Target, the single-stranded DNA binding protein Ssb-like OB fold domain-containing protein: MQISELKPAMNEVKLTAKIVELKEPREVMTKFGTATTLIEATLEDESGTIKLTLWGKQAEGLEEGSEVEINGGFTKEFRDELQLGLGKKGSIKAV

Starting antibody Fv, numbered sequentially along each chain: VH: EVQLVQSGAEVKKPGESLKISCKGSGYTGTKIYDGWVRQMPGKGLEWMGIINFDDSDTYYSPSFQGQVTISADKSITTAYLQWSSLKASDTAMYYCARKEIEGGELIQNLWGQGTLVTVSS VL: DIVMTQTPLSSPVTLGQPASISCRSSQSVERAFGLDFLSWLQQRPGQPPRLLIYEADNRASGVPDRFSGSGAGTDFTLKISRVEAEDVGVYYCMQSTHEPDTFGGGTKVEIK

The predicted pose of the binder on its target:
């Protein structure tokens, strides 16, 4: 499906897009020592763009400019913006 | 292999000072956070505060700010919880809880055996 | 402070049967898109607490797969698929998104 067709609260999203931005991994940490690694990306296809949020090893092997296939994505509004995430059993891979 | 060992039980009177310890085995090259948790008799768990071993930054829950002091000695991987003047209401079990983090990933999450502090006249 | 409310307070369970524990927060504990800093701890009788689940649904190292966590935002569940004798104890949820960290009141799991 195309990025422009995405609506809030979708599950099992499957799409192919280009990574046009892949931000450096950053640590998301609290003062009480809870931490994880967050990687933010922007995907683009001919219909538009969407932010993609990945955690830890989900971003392994990805590079800016890569064409990727997403299976098992989900969408929701976060901070007033529609965003894409990868479900626990979802995948992202270069094509 | 890696353990946290807390200092022994204490019986004290109101107004006395106290410093209890939580020692771990040989950590090197990782981020270490040591937190303290109070469990009053028959009650649940309460976070008191936490210290980052790397920079000694210390954060307290508001209920405990100014009531205790948390400190650490990185060279012997030991954290401390300290009162300048104990109250009877400080009677409780005190646990240290320690996290070791590397590259943003939790490697270890350990709890000490607890230190029982009894404050009575 | 964020209030964490656990139900039930006590969960007597027949050996080999499932148990389910609910934790509800007074505010969302979502720290970032799809990430909830919600943990589950187990305290066996006479023992210190230990971590079971972190980030809502990740099992800590050495935790049996009969333990599972689920939920997001304000509503979370810990499930034990088949209760064993060593699972007796008090279970706490804990949020770490909002300062200070806060615990639920605990749920006692017992064998009936």
């Amino acid at each position: 499906m195309q990025i422009s067709e995405l609506k809030p609260a979708m599950n099992e999203v499957k799409l192919t897009a280009k990574i046009v931005e892949l931000k450096e991994p950053r640590e998301v940490m609290t003062k009480f020592g809870t931490a994880t690694t967050l990687i933010e990306a922007t995907l683009e296809d001919e219909s538009g763009t969407i932010k993609l949020t990945l955690w830890g090893k989900q971003a392994e092997g990805l590079e800016e400019g890569s064409e990727v296939e997403i299976n098992g994505g989900f969408t929701k509004e976060f901070r007033d913006e529609l965003q894409l995430g990868l479900g626990k059993k979802g995948s992202i891979k270069a094509v | 292999e890696v353990q946290l060992v807390q200092s022994g039980a204490e019986v004290k009177k109101p107004g006395e000072s106290l410093k209890i310890s939580c020692k771990g085995s040989g950590y090197t090259g990782t981020k270490i956070y040591d937190g303290w948790v109070r469990q009053m008799p028959g009650k649940g768990l309460e976070w008191m505060g936490i210290i980052n071993f790397d920079d000694s930054d210390t954060y307290y829950s508001p209920s405990f700010q100014g009531q205790v002091t948390i400190s650490a000695d990185k060279s012997i991987t030991t954290a401390y919880l300290q009162w300048s003047s104990l109250k009877a209401s400080d009677t409780a079990m005190y646990y240290c809880a320690r996290k070791e983090i590397e590259g943003g990933e939790l490697i270890q999450n350990l709890w000490g055996q607890g230190t029982l502090v009894t404050v009575s006249s | 402070d964020i209030v964490m409310t656990q139900t039930p307070l006590s969960s007597p369970v027949t050996l080999g049967q499932p148990a389910s524990i609910s934790c509800r927060s007074s505010q969302s504990v979502e720290r970032a898109f799809g990430l909830d800093f919600l943990s589950w701890l187990q305290q066996r009788p006479g023992q210190p607490p230990r971590l079971l689940i972190y980030e809502a649904d990740n099992r800590a190292s050495g935790v049996p797969d009969r333990f599972s966590g689920s939920g997001a935002g304000t509503d979370f569940t810990l499930k034990i698929s088949r209760v064993e004798a060593e699972d007796v104890g008090v279970y706490y949820c804990m949020q770490s998104t909002h300062e200070p960290d806060t615990f639920g009141g605990g749920t006692k799991v017992e064998i009936k």

All structures and binding effects described here come from computation, and none has been measured.

## Step 1

What does VL F33M + F37A, in CDR-L1, do to the starting template?

Prediction: Predicted affinity falls, and the pair is dropped. VL F33 nestles among target T53, F74, K76, F78 and Q83 to G85, while VL F37 covers target T30 and T34 to T36. The variant cannot be placed reliably, but losing these rings probably leaves the surface less well filled.

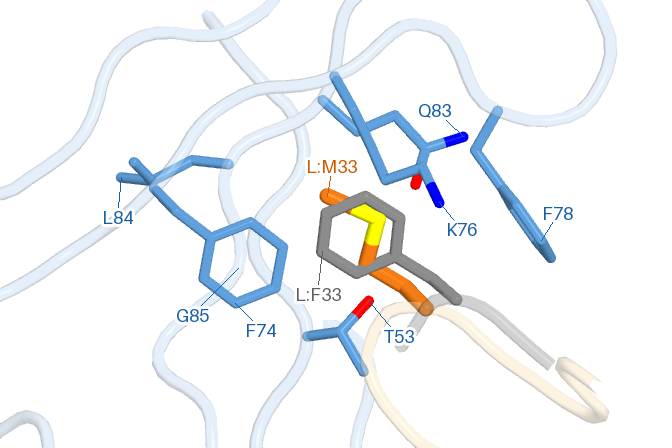
VL F33M beside target T53, F74, K76 and L84, with the old side chain gray, the new one orange and target residues blue. Only one of the repeated predictions is pictured each time, with dashes for its possible hydrogen bonds; the discussion ignores those that don't recur across predictions.

## Step 2

How does VL E99R + D101W fare in CDR-L3?

Prediction: It is expected to hurt, so the template stays. Both original residues touch target F32, and VL E99 forms a salt bridge with target K31. Arginine could repel that lysine and tryptophan could crowd the loop, though no dependable structure shows either effect.

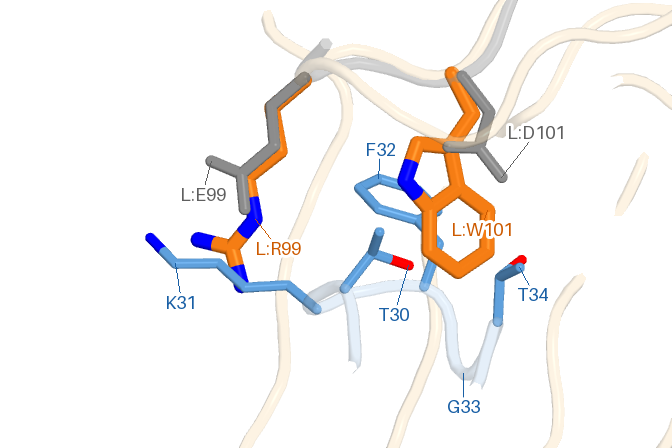
VL E99R + D101W, laid onto the template's pose, near target T30 to T34.

## Step 3

What follows from VL F37H alone?

Prediction: This mutation is predicted to destabilize the complex and is not kept. The phenylalanine lies against target T30, T34, A35 and T36, whose methyl groups suit a nonpolar ring. Histidine's contacts are uncertain, but its smaller, more polar ring is plausibly a poorer match.

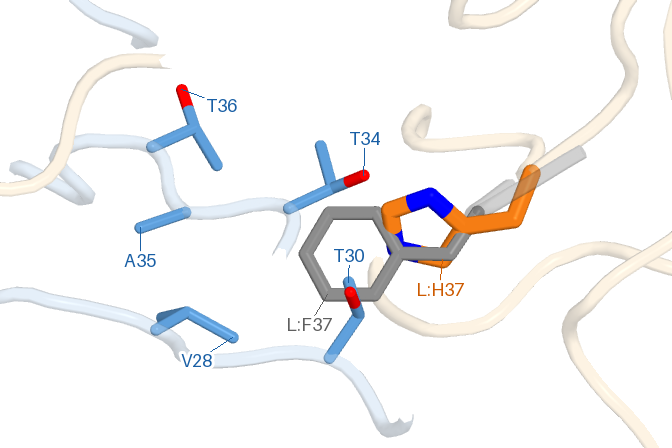
VL F37H with target V28, T30 and T34 to T36.

## Step 4

What is the effect of VH Y59R + E105K?

Prediction: The variant is expected to be a weaker binder and is set aside. VH Y59 in CDR-H2 leans on target K31, while VH E105 in CDR-H3 has no consistent partner. Arginine beside a lysine may be unfavorable, but the new arrangement is unresolved and either mutation could be responsible.

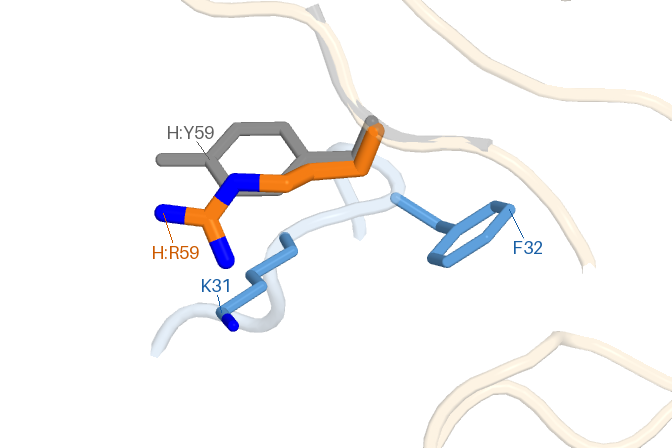
VH Y59R, superimposed on the template's pose, beside target K31 and F32.

## Step 5

What happens with VL E30D in CDR-L1?

Prediction: It is predicted to be damaging, and glutamate stays. VL E30 forms a salt bridge with target K76. Aspartate keeps the charge but is one methylene shorter, so reach may matter here, although the variant has no trustworthy pose to confirm this.

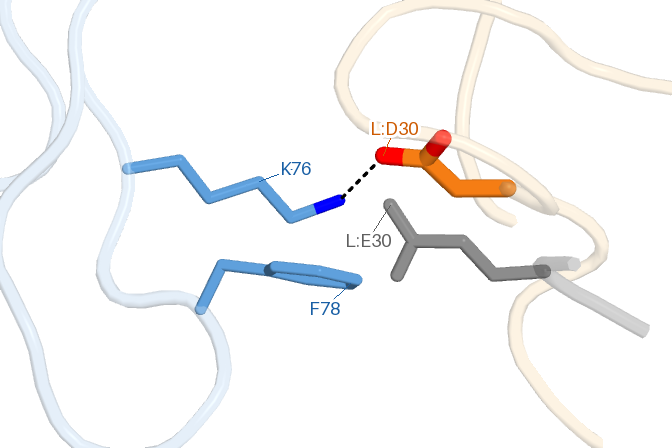
VL E30D near target K76 and F78.

## Step 6

How does the complex respond to VH G103K in CDR-H3?

Prediction: Predicted affinity rises, and this becomes the template. Glycine only grazes target T37, whereas lysine also brushes target E27. Attraction to that acid may contribute, though no salt bridge appears. Elsewhere, VL R31 leaves target V28 and VL E99 loses its salt bridge to target K31, so the contacts explain the gain poorly.

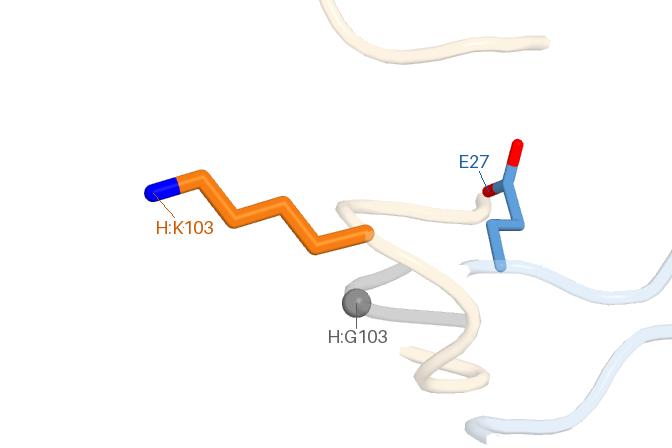
VH G103K and target E27.

## Step 7

What comes of VH Y59I + VL G34M?

Prediction: The pair is predicted to destabilize the complex severely and is discarded. In this template VH Y59 rests on target F32, and VL G34 in CDR-L1 skims target W55, F74 and K88. With no reliable model of the variant, the loss cannot be traced to either site.

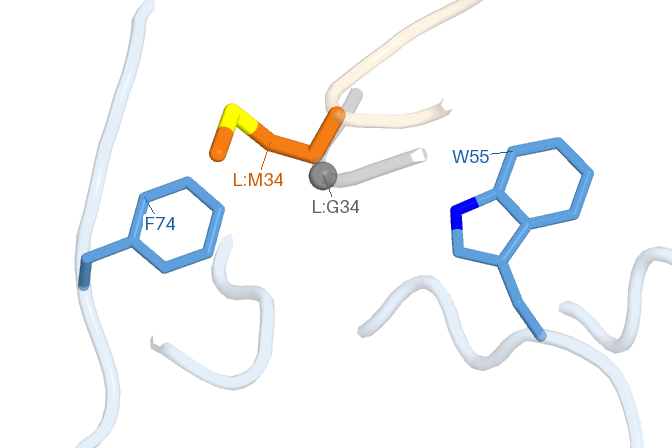
VL G34M beside target W55 and F74.

## Step 8

Where does VH Y33V + VL D101R lead?

Prediction: Predicted affinity falls sharply, leaving the template unchanged. VH Y33 in CDR-H1 spans target M29, F32 and G33, and VL D101 lies at the edge of target F32. Valine probably covers less of this stretch, and arginine adds bulk and positive charge nearby, but their placement is unknown.

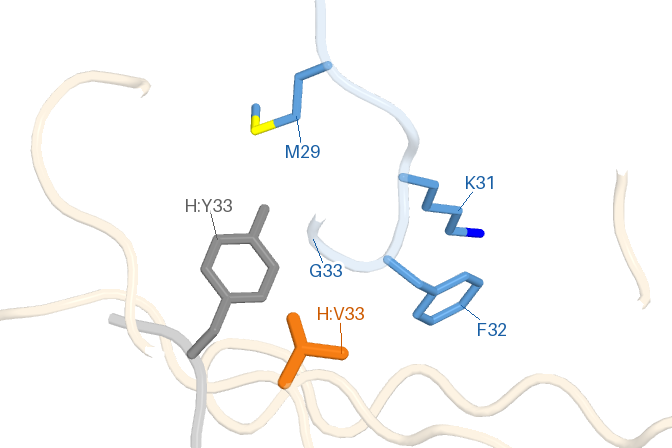
VH Y33V with target M29 and K31 to G33.

## Step 9

What does VL D36A + S96P do?

Prediction: It is expected to hurt badly and is rejected. VL D36 in CDR-L1 forms a salt bridge with target K88, and VL S96 in CDR-L3 hydrogen-bonds to target T34. The variant's binding mode is unclear, but neither new side chain can make those bonds, and proline may also distort its loop.

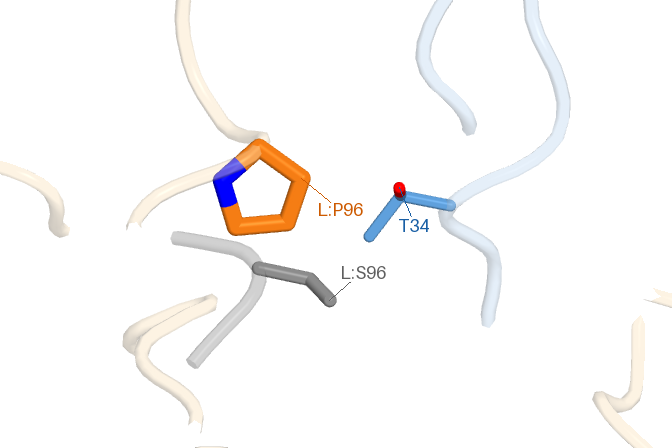
VL S96P next to target T34.

## Step 10

How does VH E105Y compare with the template?

Prediction: It is expected to be a weaker binder, so glutamate remains. The original side chain hardly reaches target T37, whereas tyrosine settles against target T37 and G56. These contacts do not explain the loss, and they show that added packing need not raise predicted affinity.

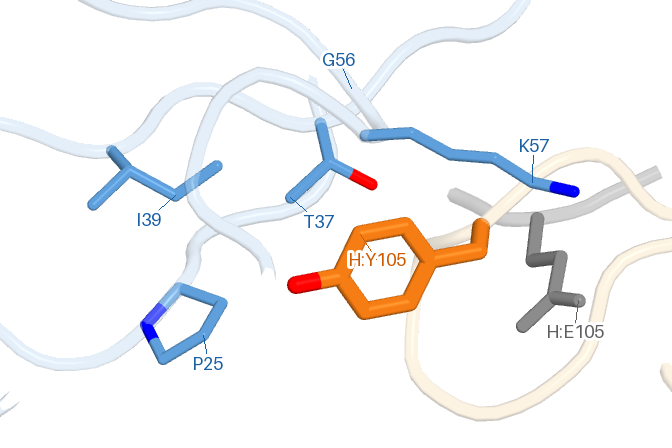
VH E105Y among target P25, T37, I39, G56 and K57.

## Step 11

What changes with VL A32G in CDR-L1?

Prediction: The mutation is predicted to be tolerated, without a gain, and is not adopted. Removing the methyl group loosens contact with target W55, and the salt bridge from VL E30 to target K76 disappears. That bridge alone may therefore not account for step 5.

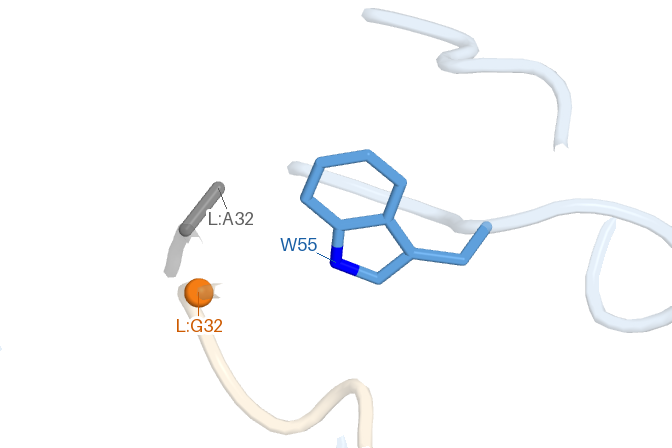
VL A32G beside target W55.

## Step 12

What is the result of VL G34L + D101V?

Prediction: Predicted affinity stays about level, and the template is retained. Leucine reaches target F74, G85 and L86, and valine sits against target F32. VL E99 regains its salt bridge to target K31, VL F33 trades target T53 for T75, and VH Y59 leaves target F32. Gains and losses may cancel. VL position 34 evidently has room for a side chain, so bulk alone is unlikely to explain step 7.

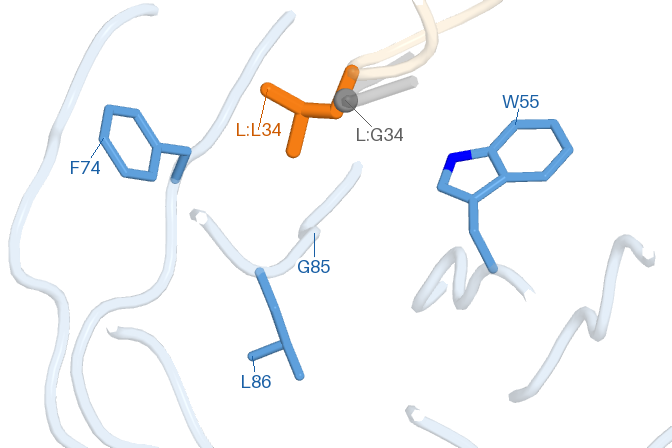
VL G34L with target W55, F74, G85 and L86.

## Step 13

How does VL G34E + Y54L turn out?

Prediction: This pair is predicted to be highly damaging and goes no further. VL G34 lightly contacts target W55, F74 and K88, and the framework residue VL Y54 just reaches target K57. Burying an acid beside aromatic rings could be costly, but no firm pose emerges and the framework mutation may matter too.

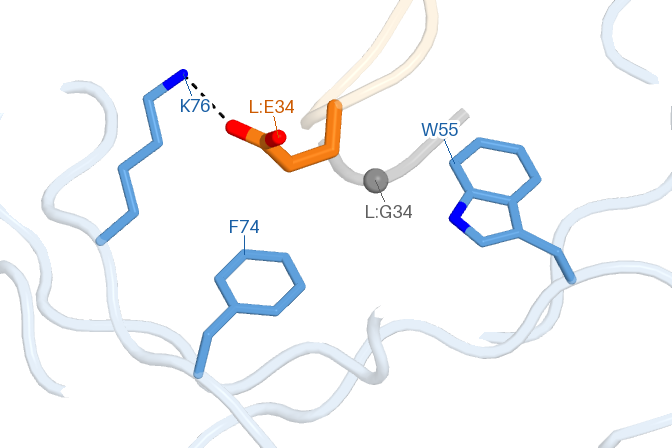
VL G34E near target W55, F74 and K76.

## Step 14

What does VH Y33F do on its own?

Prediction: It is expected to make little difference and is not carried forward. Phenylalanine keeps the contacts with target M29 and G33 but loses target F32, while VL E99 recovers its salt bridge to target K31. The tyrosine hydroxyl seems dispensable in this template.

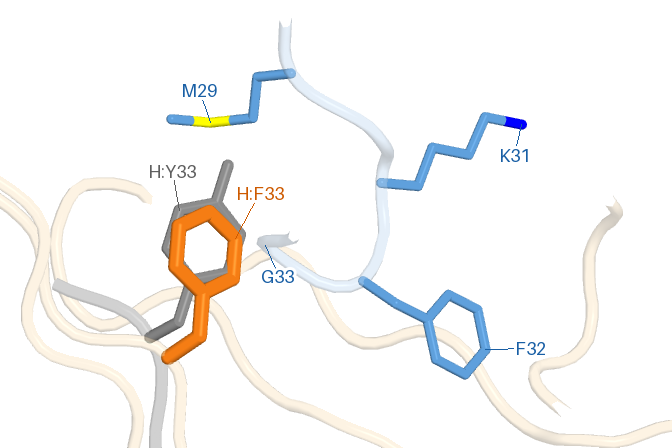
VH Y33F beside target M29 and K31 to G33.

## Step 15

What happens with VL D57G + E99G?

Prediction: The pair is predicted to stabilize the complex and joins the template. VL position 57 in CDR-L2 remains in marginal contact with target K88. VL E99 had touched target K31 and F32 and hydrogen-bonded to the K31 backbone, whereas glycine merely brushes F32.

Elsewhere, VL A56 meets target K88, and hydrogen bonds involving backbone link VL R59 to target K57 and VH K99 to target G33, which VH I101 no longer touches. The glycines may let their neighbors settle, though neither can be credited alone.

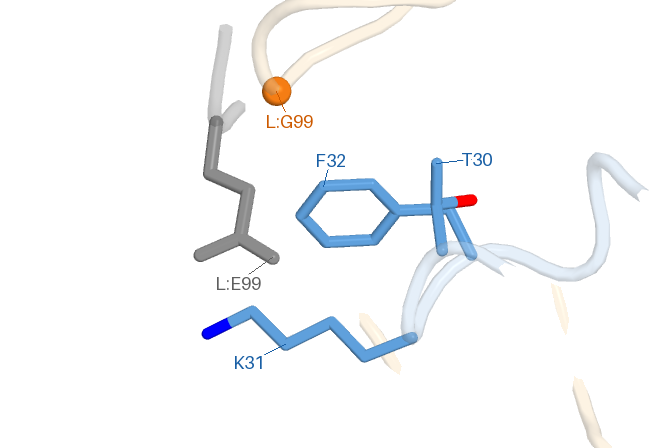
VL E99G with target T30, K31 and F32.

## Step 16

How does VL L35F + S96Y affect binding?

Prediction: A much weaker binder is expected, and the template stands. VL L35 in CDR-L1 fits against target T36 and W55, while VL S96 touches and hydrogen-bonds to target T34. Larger aromatic side chains may overfill these sites, an inference made without a credible structure of the variant.

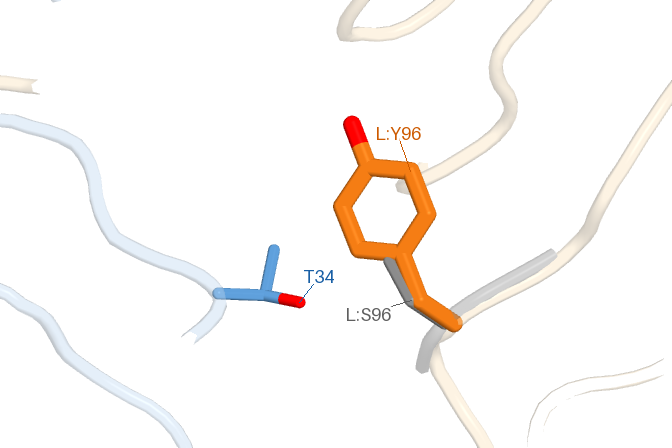
VL S96Y, overlaid on the template's pose, next to target T34.

## Step 17

What does VH Y59T + VL R59K bring?

Prediction: It is predicted to be advantageous and becomes the template. Threonine keeps tyrosine's contact with target F32, while the new CDR-L2 lysine only grazes target K57, losing the backbone hydrogen bond. VH L106 now lies on target A35 and T36, VH K99 swaps its hydrogen bond to target G33 for packing, and VH Y33 and I101 release target M29. The benefit may come from this rearrangement, with each mutation's share unknown.

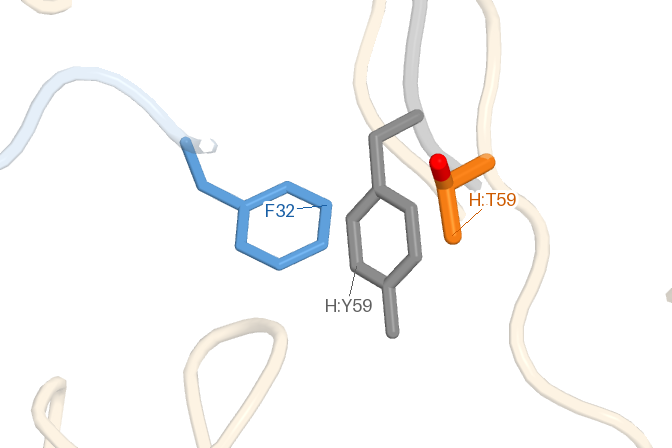
VH Y59T beside target F32.

## Step 18

What is the outcome of VH Y33F + VL G99D?

Prediction: Predicted affinity falls steeply, so neither mutation is kept. The VH ring shifts from target F32 to M29 while holding G33, and the aspartate presses on target F32. VH K31 and I101 gain target M29, and I101 also gains target A35. However, VH L106 loses target A35 and T36, and VH Q108 loses its hydrogen bond to the A35 backbone. Since VH Y33F is neutral in step 14, suspicion falls on the aspartate, although that template differs.

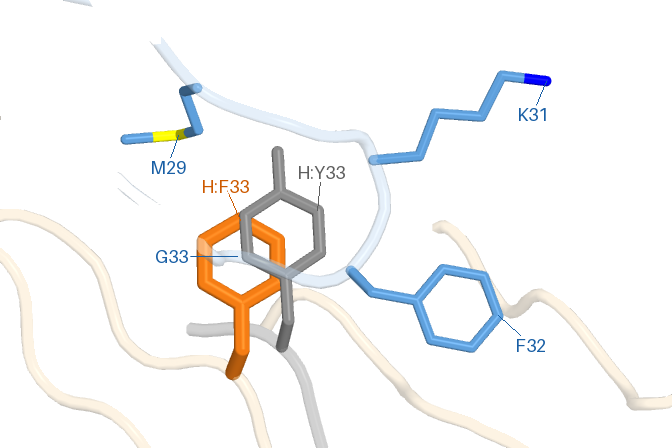
VH Y33F near target M29, K31, F32 and G33.

## The overall best design

The template from step 17 carries VH Y59T + G103K and VL D57G + R59K + E99G, and is expected to be a much stronger binder than the start.

Its sequence: VH: EVQLVQSGAEVKKPGESLKISCKGSGYTGTKIYDGWVRQMPGKGLEWMGIINFDDSDTTYSPSFQGQVTISADKSITTAYLQWSSLKASDTAMYYCARKEIEKGELIQNLWGQGTLVTVSS VL: DIVMTQTPLSSPVTLGQPASISCRSSQSVERAFGLDFLSWLQQRPGQPPRLLIYEAGNKASGVPDRFSGSGAGTDFTLKISRVEAEDVGVYYCMQSTHGPDTFGGGTKVEIK

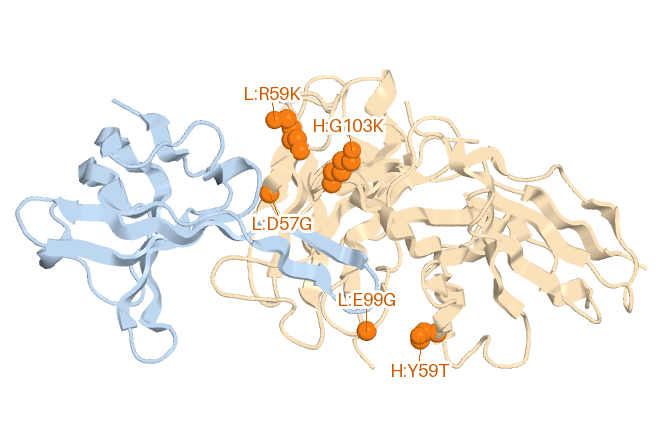
The whole final complex, with the target pale blue, the binder pale orange and side chains that differ from the start as orange spheres.

## What does this target want from a binder?

The predictions favor a nonpolar CDR-L1 surface against the target's strands: aromatic VL F33 on the patch around target F74, VL L35 against target T36 and W55, and phenylalanine at VL 37 over target T30, T34 and T36. The acids VL E30 and D36 pair with target K76 and K88, with glutamate preferred to aspartate at VL 30.

Target F32 is surrounded by VH Y33, I50 and T59 and VL P100. Next to it, target G33 to T36 meet VH K99, L106 and Q108, the small VL S96 and the hydrogen-bonding VL E55. Lysine is favored over glycine at VH 103, whereas the other retained mutations are supported only as pairs.

The predictions argue against VL F37H, VL E30D and VH E105Y individually. More tentatively, because the evidence comes from paired mutations, they discourage removing the rings at VH 33 or VL 33, replacing VL S96 with proline or tyrosine, and placing arginine or aspartate at VL 99.